Side-chain swaps in a minibinder against a PAS domain protein

The target is a PAS domain protein from Hyphomicrobiales.

Target sequence: MAFLRGPGMDLKTEGARTLLAYWESQKGNSRLPSTTDLDLVDLAPILSNMVIYEHGESDFTTRFFGTEMVRRLGVDLTGTKTSAFTDQPFGKLIIDHLTQVIDGPTMRALEYHSQTNEGPVLEIEHIMLPWANEKGEAQCVLSHIIRTSGEDATLTLKLEESFISLVNLQTVSL

Starting binder sequence: MSLMEEFRRKLKELAEEFLEELLPNADEEEAEEYREEIRERGKKIFREYAEEIEDKEEVREIFSNFLDALRLALIKRFPR

In silico complex, binder last:
């Protein structure tokens, strides 16, 4: 039996903690959990704030973009490639961290501020966890993204107009 | 049981009906029809409970989670 260690992450939101706990429960003694065994009933309580990415040849495809993410951004990114947004602050941030989640593999938890020219500063917690394909290789990233503070103002973030400031980064090498 | 707990239970039962009874034997077109039926039944439950529960944000989030469980199930079952 391998020694059990906590992930070394200090997470602020229940949704992020739920996803991490699910990741740990599905991994068991393996290096990574597998997407072939995802239990939608267990994930249902947090799905609307989740995004699932699949690593392809040199890019990521958004396989699932949760409904609360759609509401907050005003656009459903399901089916899109992250390379379409690499010239924008959000896209640059995301593809860089997703790449490191896959290449490590690593777990990553970000806290950042996001602001458009027209809106308030949003404080965001964003956890990203690697999942394996059937061959045990990291191929997917399951993430949870939510505001950590402030009012529930419904604002449409325009990706091309966002300014991103990283406030905190926690990583765990796997 | 609180109204919030009852709301969660009713949506969970609907999601389970879709996932365990309707989806396994459906082709893609049938699955979309079943999802639409289940979604409409969920909307009725949402409207019934949303007016009486004070925490409107939590009610909305629970309903969004329900809709997303249906969507992700189809994405997993019928990948492109």
């Amino acid at each position: 039996m391998a020694f059990l260690r906590g992930p070394g992450m200090d997470l602020k939101t229940e949704g992020a903690r739920t996803l991490l706990a699910y990741w740990e429960s599905q991994k068991g003694n393996s290096r990574l959990p597998s997407t072939t065994d995802l239990d939608l009933v267990d994930l249902a309580p947090i799905l609307s704030n989740m995004v699932i990415y699949e690593h392809g040849e040199s890019d990521f495809t958004t396989r699932f973009f949760g409904t609360e993410m759609v509401r907050r951004l005003g656009v459903d990114l399901t089916g899109t490639k992250t390379s379409a947004f690499t010239d924008q602050p959000f896209g640059k941030l995301i593809i860089d961290h997703l790449t490191q989640v896959i290449d490590g593999p690593t777990m990553r938890a970000l806290e950042y501020h996001s602001q458009t020219n027209e809106g308030p500063v949003l404080e965001i917690e964003h956890i990203m966890l690697p999942w394996a394909n059937e061959k045990g290789e990291a191929q997917c990233v399951l993430s949870h993204i939510i505001r950590t503070s402030g009012e529930d103002a419904t604002l449409t973030l325009k990706l091309e107009e966002s300014f991103i400031s990283l406030v905190n980064l926690q990583t765990v090498s796997l | 049981m609180s109204l919030m707990e009852e709301f969660r239970r009713k949506l969970k039962e609907l999601a389970e009906e879709f996932l365990e009874e309707l989806l396994p034997n459906a082709d893609e077109e049938e699955a979309e029809e079943y999802r639409e039926e289940i979604r409409e039944r969920g909307k009725k439950i949402f409207r019934e409970y949303a007016e009486e529960i004070e925490d409107k944000e939590e009610v909305r989030e629970i309903f969004s989670n329900f809709l997303d469980a249906l969507r992700l199930a189809l994405i997993k079952r019928f990948p492109r």

All structures and outcomes here come from a prediction model rather than measurement, and real binding may differ.

Round 1 combines E20Y and K76L. Binder Glu20, in helix 1, has no stable target contact, while Lys76, in helix 3, rests against target Leu40. The pair greatly helps predicted binding and enters the parent sequence. Tyr20 hydrogen-bonds to target Asp39 and packs against Val41, which binder Lys12 and Glu16 now also reach. Leu76 keeps the Leu40 contact. Better coverage of this hydrophobic patch probably explains the gain, though neither swap is isolated.

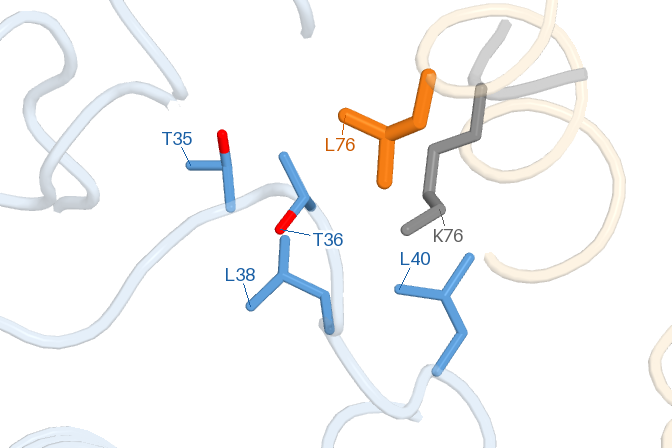
K76L near target Leu38 and Leu40, with the old side chain gray, the new one orange and target residues blue. Only one of the repeated predictions is pictured each time, with dashes for its possible hydrogen bonds; the discussion ignores those that don't recur across predictions.

Round 2 tests N65H in helix 3. Binder Asn65 lies against target Ala44 and Pro45 and hydrogen-bonds to the Pro45 backbone and to Ser48, including its backbone. The variant is predicted to bind far less well than the parent sequence. His65 retains the packing and the Pro45 bond but loses the bonds to Ser48, suggesting that a ring fits this loop less well than a small amide.

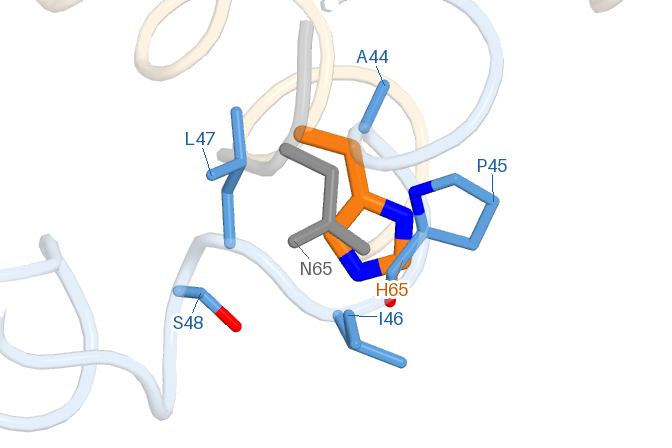
N65H beside target Ala44, Pro45 and Ser48.

Round 3 pairs Y20H with R60A. Binder Tyr20 contacts target Asp39 and Val41, while Arg60, in helix 3, forms a salt bridge with target Glu68 but sits near the like-charged target Arg71. The predicted effect is unfavorable. His20 only grazes Val41, and Ala60 makes no lasting contact. Losing either the tyrosine's interactions or the salt bridge could be responsible.

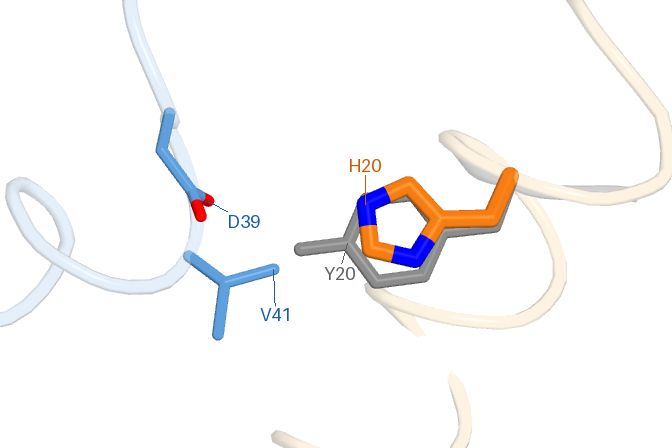
Y20H with target Asp39 and Val41.

Round 4 introduces L19A in helix 1 and S64D in helix 3. Binder Leu19 packs against target Leu40, and Ser64 against target Thr67. In predicted binding, the parent sequence holds a large advantage. Asp64 still meets Thr67, but Ala19 falls short of Leu40. The lost hydrophobic contact is a plausible cause, although this round alone cannot separate the swaps.

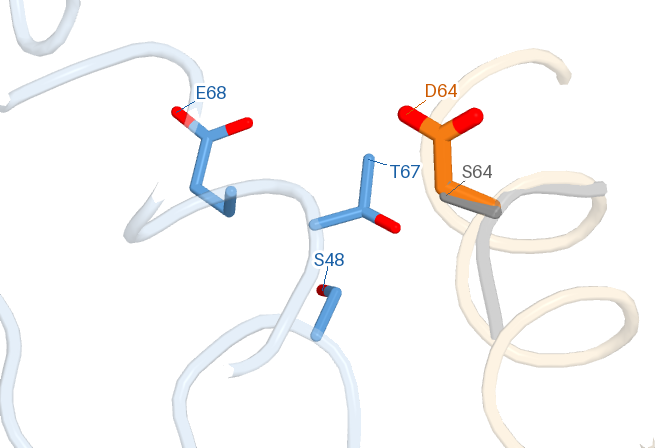
S64D near target Ser48, Thr67 and Glu68.

Round 5 makes the swap L72E. Binder Leu72, in helix 3, sits among target Leu40, Ile52 and Phe64. The variant's predicted standing is far below that of the parent sequence. No reliable bound arrangement emerges, so its contacts cannot be read. Burying a carboxylate among these nonpolar side chains would probably be costly, since it must shed water without gaining a polar partner.

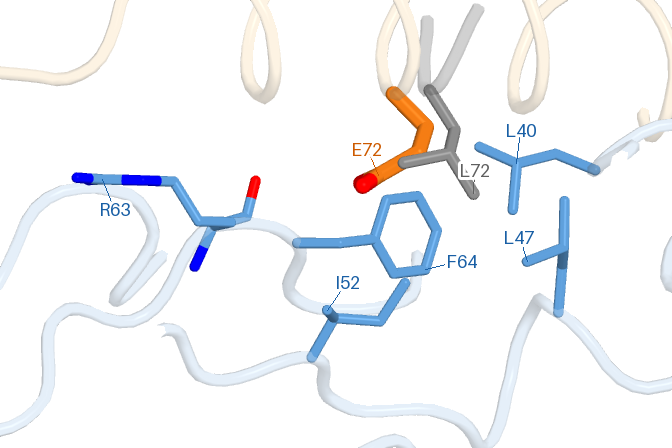
L72E among target Leu40, Leu47, Ile52 and Phe64.

Round 6 takes S64D alone, replacing the binder serine that touches target Thr67. The swap helps predicted binding and is carried forward. Asp64 keeps that contact and lies near target Glu68, a like charge, so the contacts do not explain the gain. The result does point to L19A as the damaging swap in round 4.

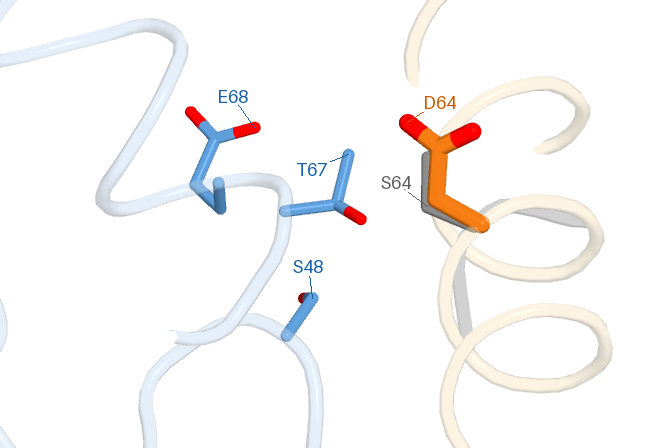
S64D alongside target Thr67 and Glu68.

Round 7 examines A69Y in helix 3, where binder Ala69 only brushes target Leu40, Ala44 and Leu47. The design carrying it is predicted to underperform the parent sequence by a wide margin. Tyr69 packs against Leu40 and Val41, but binder Leu19 loses target Leu40 and Tyr20 loses its bond to target Asp39. The large ring seems to crowd helix 1 out of its contacts.

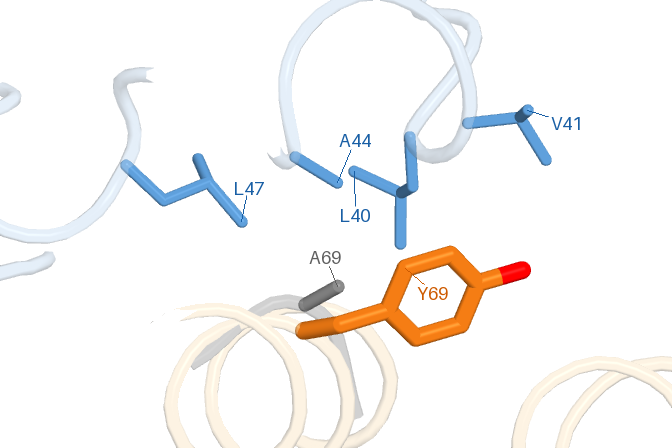
A69Y facing target Leu40, Val41, Ala44 and Leu47.

Round 8 combines E61H and N65D in helix 3. Binder Glu61 makes only marginal contact with target Asn49, while Asn65 bonds to target Pro45 and Ser48. The modelled effect on binding is unfavorable. His61 just reaches target Glu68, and Asp65 holds Ser48 but loses the Pro45 backbone bond. Unlike asparagine, aspartate cannot donate a side-chain hydrogen bond to a backbone carbonyl, which may explain the decline, though E61H could contribute.

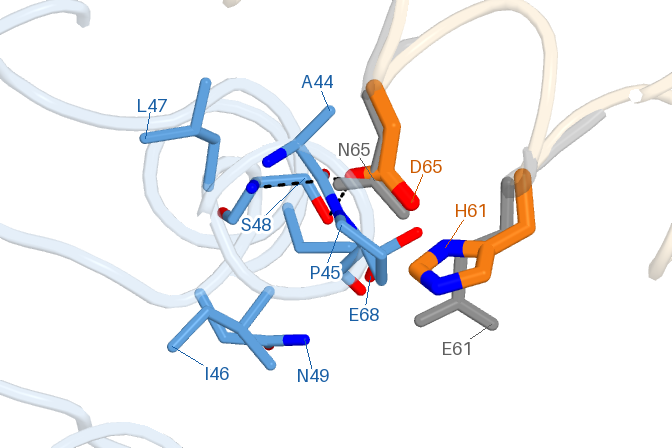
N65D and E61H near target Pro45, Ser48, Asn49 and Glu68.

Round 9 pairs E16I in helix 1 with A73V in helix 3. Binder Glu16 leans on target Val41, and Ala73 scarcely meets target Leu40. The prediction strongly favors the parent sequence. Val73 now packs against Leu40, but Ile16 leaves Val41, and binder Lys12, Leu19 and Tyr20 each lose a contact. Either branched side chain might disturb the seating of helix 1.

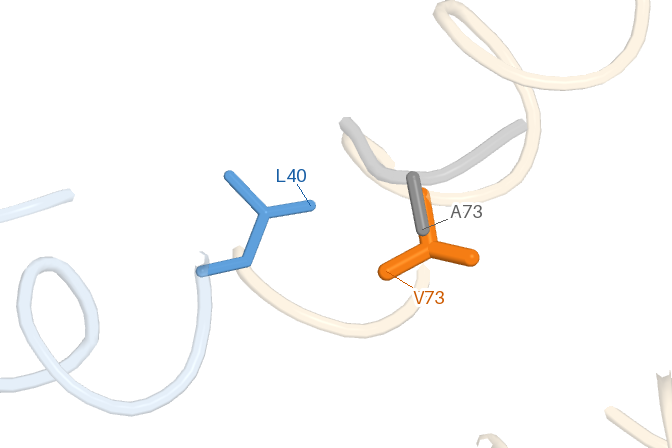
A73V next to target Leu40.

Round 10 applies A15L and E16K in helix 1. Binder Ala15 has no consistent target contact, and Glu16 touches target Val41. The variant outperforms the parent sequence in predicted binding and replaces it. Both Leu15 and Lys16 pack against Val41, while binder Leu72 gains contact with target Leu47 and Asp68 loses it. Leucine plausibly adds hydrophobic cover, and lysine may suit the nearby acidic target Asp39, though no salt bridge appears and their contributions are unresolved.

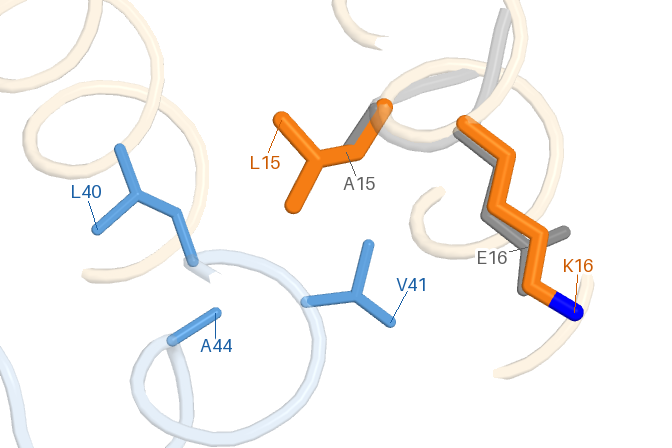
A15L and E16K near target Leu40, Val41 and Ala44.

Round 11 tests D68E with R71E in helix 3. Binder Asp68 packs against target Phe64 and Thr67 and hydrogen-bonds to Thr67, including its backbone. Binder Arg71 lies on Phe64 and bonds to the target Phe65 backbone. The pair severely hurts predicted binding. Binder Glu68 keeps the Thr67 bonds but shifts from Phe64 toward Leu47 and Ser48, and binder Asn65 loses its bond to the Ser48 backbone. Glu71 loses its hold on the target. Both the longer acid and the charge reversal may contribute.

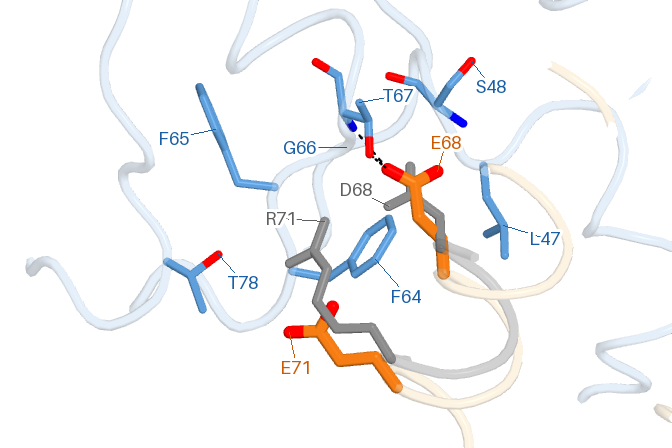
D68E and R71E near target Ser48, Phe64, Phe65 and Thr67.

Round 12 makes the swap L72K, where binder Leu72 contacts target Leu40, Leu47, Ile52 and Phe64. The variant is expected to bind far less well than the parent sequence. As with glutamate, the model finds no dependable placement on the target. This hydrophobic pocket apparently disfavors a charge of either sign.

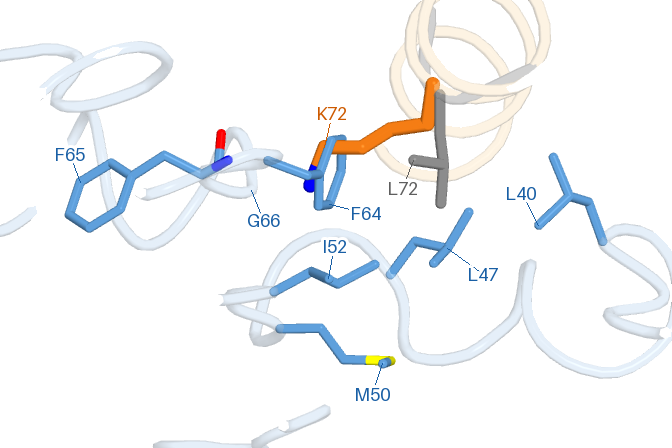
L72K, overlaid on the earlier design's pose, among target Leu40, Leu47, Ile52 and Phe64.

Round 13 restores two starting residues through Y20E and D64S. Binder Tyr20 engages target Asp39 and Val41, and Asp64 rests on target Thr67. The predicted effect is unfavorable. Glu20 makes no persistent contact, and Ser64 only skims target Thr67 and Glu68. This agrees with rounds 1 and 6, without showing how the loss divides between the swaps.

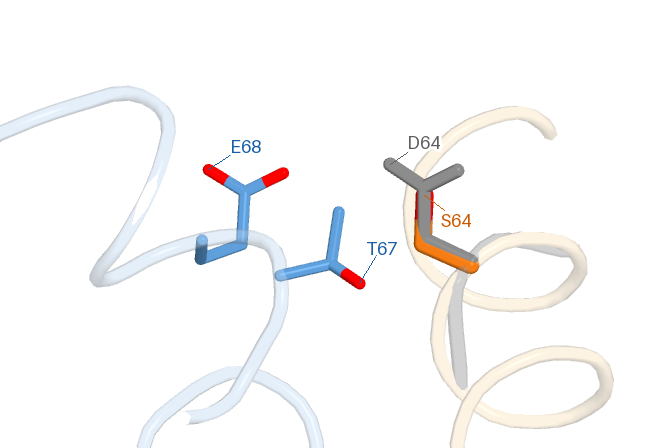
D64S beside target Thr67 and Glu68.

Round 14 combines L15A and A69E. Binder Leu15 covers target Val41, while Ala69 lies just at the edge of target Leu40, Ala44 and Leu47. The computed advantage goes to the parent sequence, and it is large. Ala15 loses Val41. Glu69 packs against Leu40 and Leu47 and bonds to the Val41 backbone, while binder Leu72 loses Leu47. The new bond probably cannot offset lost hydrophobic packing and a charge in nonpolar surroundings.

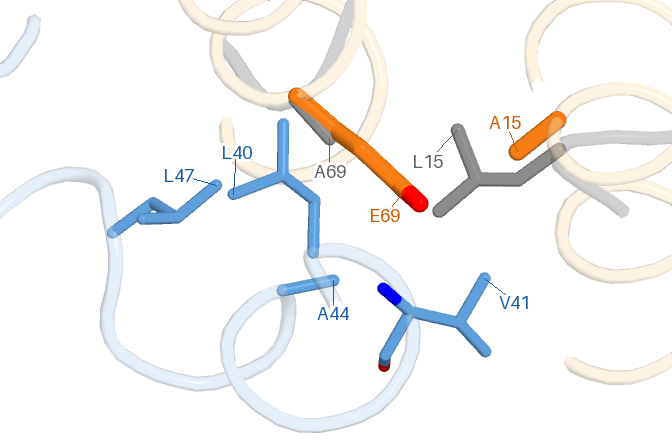
A69E and L15A near target Leu40, Val41, Ala44 and Leu47.

Round 15 pairs L15F with D68K. Binder Leu15 touches target Val41, and Asp68 contacts target Phe64 and hydrogen-bonds to Thr67. The variant stands far below the parent sequence in predicted binding. Phe15 reaches both Leu40 and Val41, but binder Leu19 loses Leu40. Lys68 trades the Thr67 bonds for a bond to the Phe65 backbone and a salt bridge with target Asp76. The Thr67 bonds may matter more than their replacements, or phenylalanine may crowd the patch.

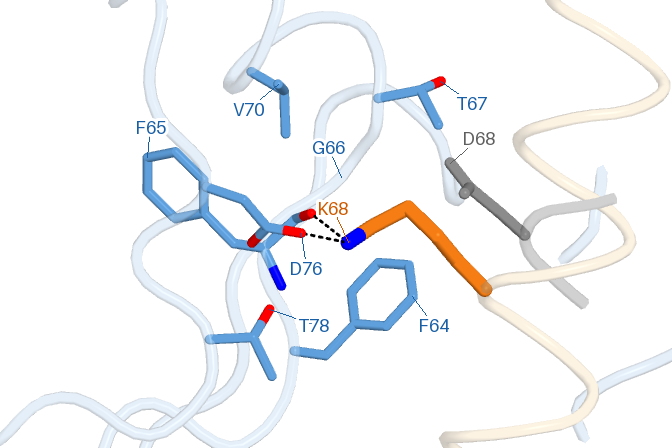
D68K near target Phe64, Phe65, Thr67 and Asp76.

The best design is the one from round 10, which carries A15L, E16K, E20Y, S64D and K76L. It is predicted to bind far better than the starting binder, with a confidently modelled interface.

Final binder sequence: MSLMEEFRRKLKELLKEFLYELLPNADEEEAEEYREEIRERGKKIFREYAEEIEDKEEVREIFDNFLDALRLALILRFPR

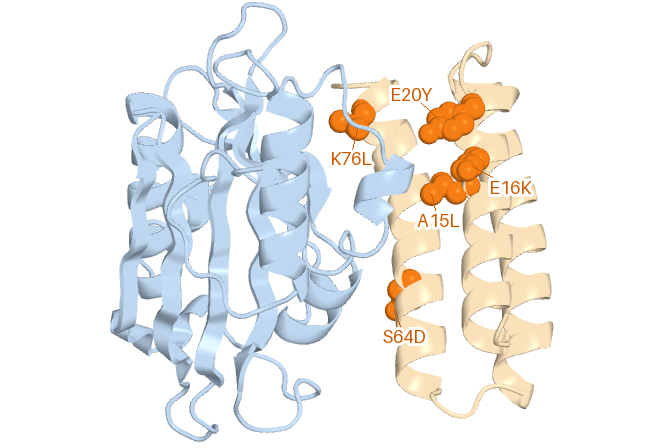
The whole final complex, with the target pale blue, the binder pale orange and side chains that differ from the start as orange spheres.

The predictions favor a binder that covers the target's hydrophobic surface with two helices. In helix 3, Leu72 fills the pocket formed by target Leu40, Leu47, Ile52 and Phe64, and Leu76 adds contact with Leu40. In helix 1, Leu19 meets Leu40, while Leu15, Tyr20 and the long side chains of Lys12 and Lys16 surround Val41. Tyr20 also bonds to target Asp39.

The neighboring polar positions appear to need closely matched side chains. The predictions favor binder Asn65 for the target loop from Pro45 to Ser48, short acidic Asp68 for hydrogen bonds to Thr67, and Arg71 for Phe64 and the Phe65 backbone. Aspartate is preferred to serine at binder position 64, for unclear reasons.

The predictions argue against a charge at binder position 72, a ring at 65, bulk at 69 and shortening Leu19. With less certainty, because those swaps come in pairs, they also favor keeping Ala73 small and Asp68 and Arg71 unchanged. Added contacts are best avoided when they come at the expense of the packing around target Leu40 and Val41.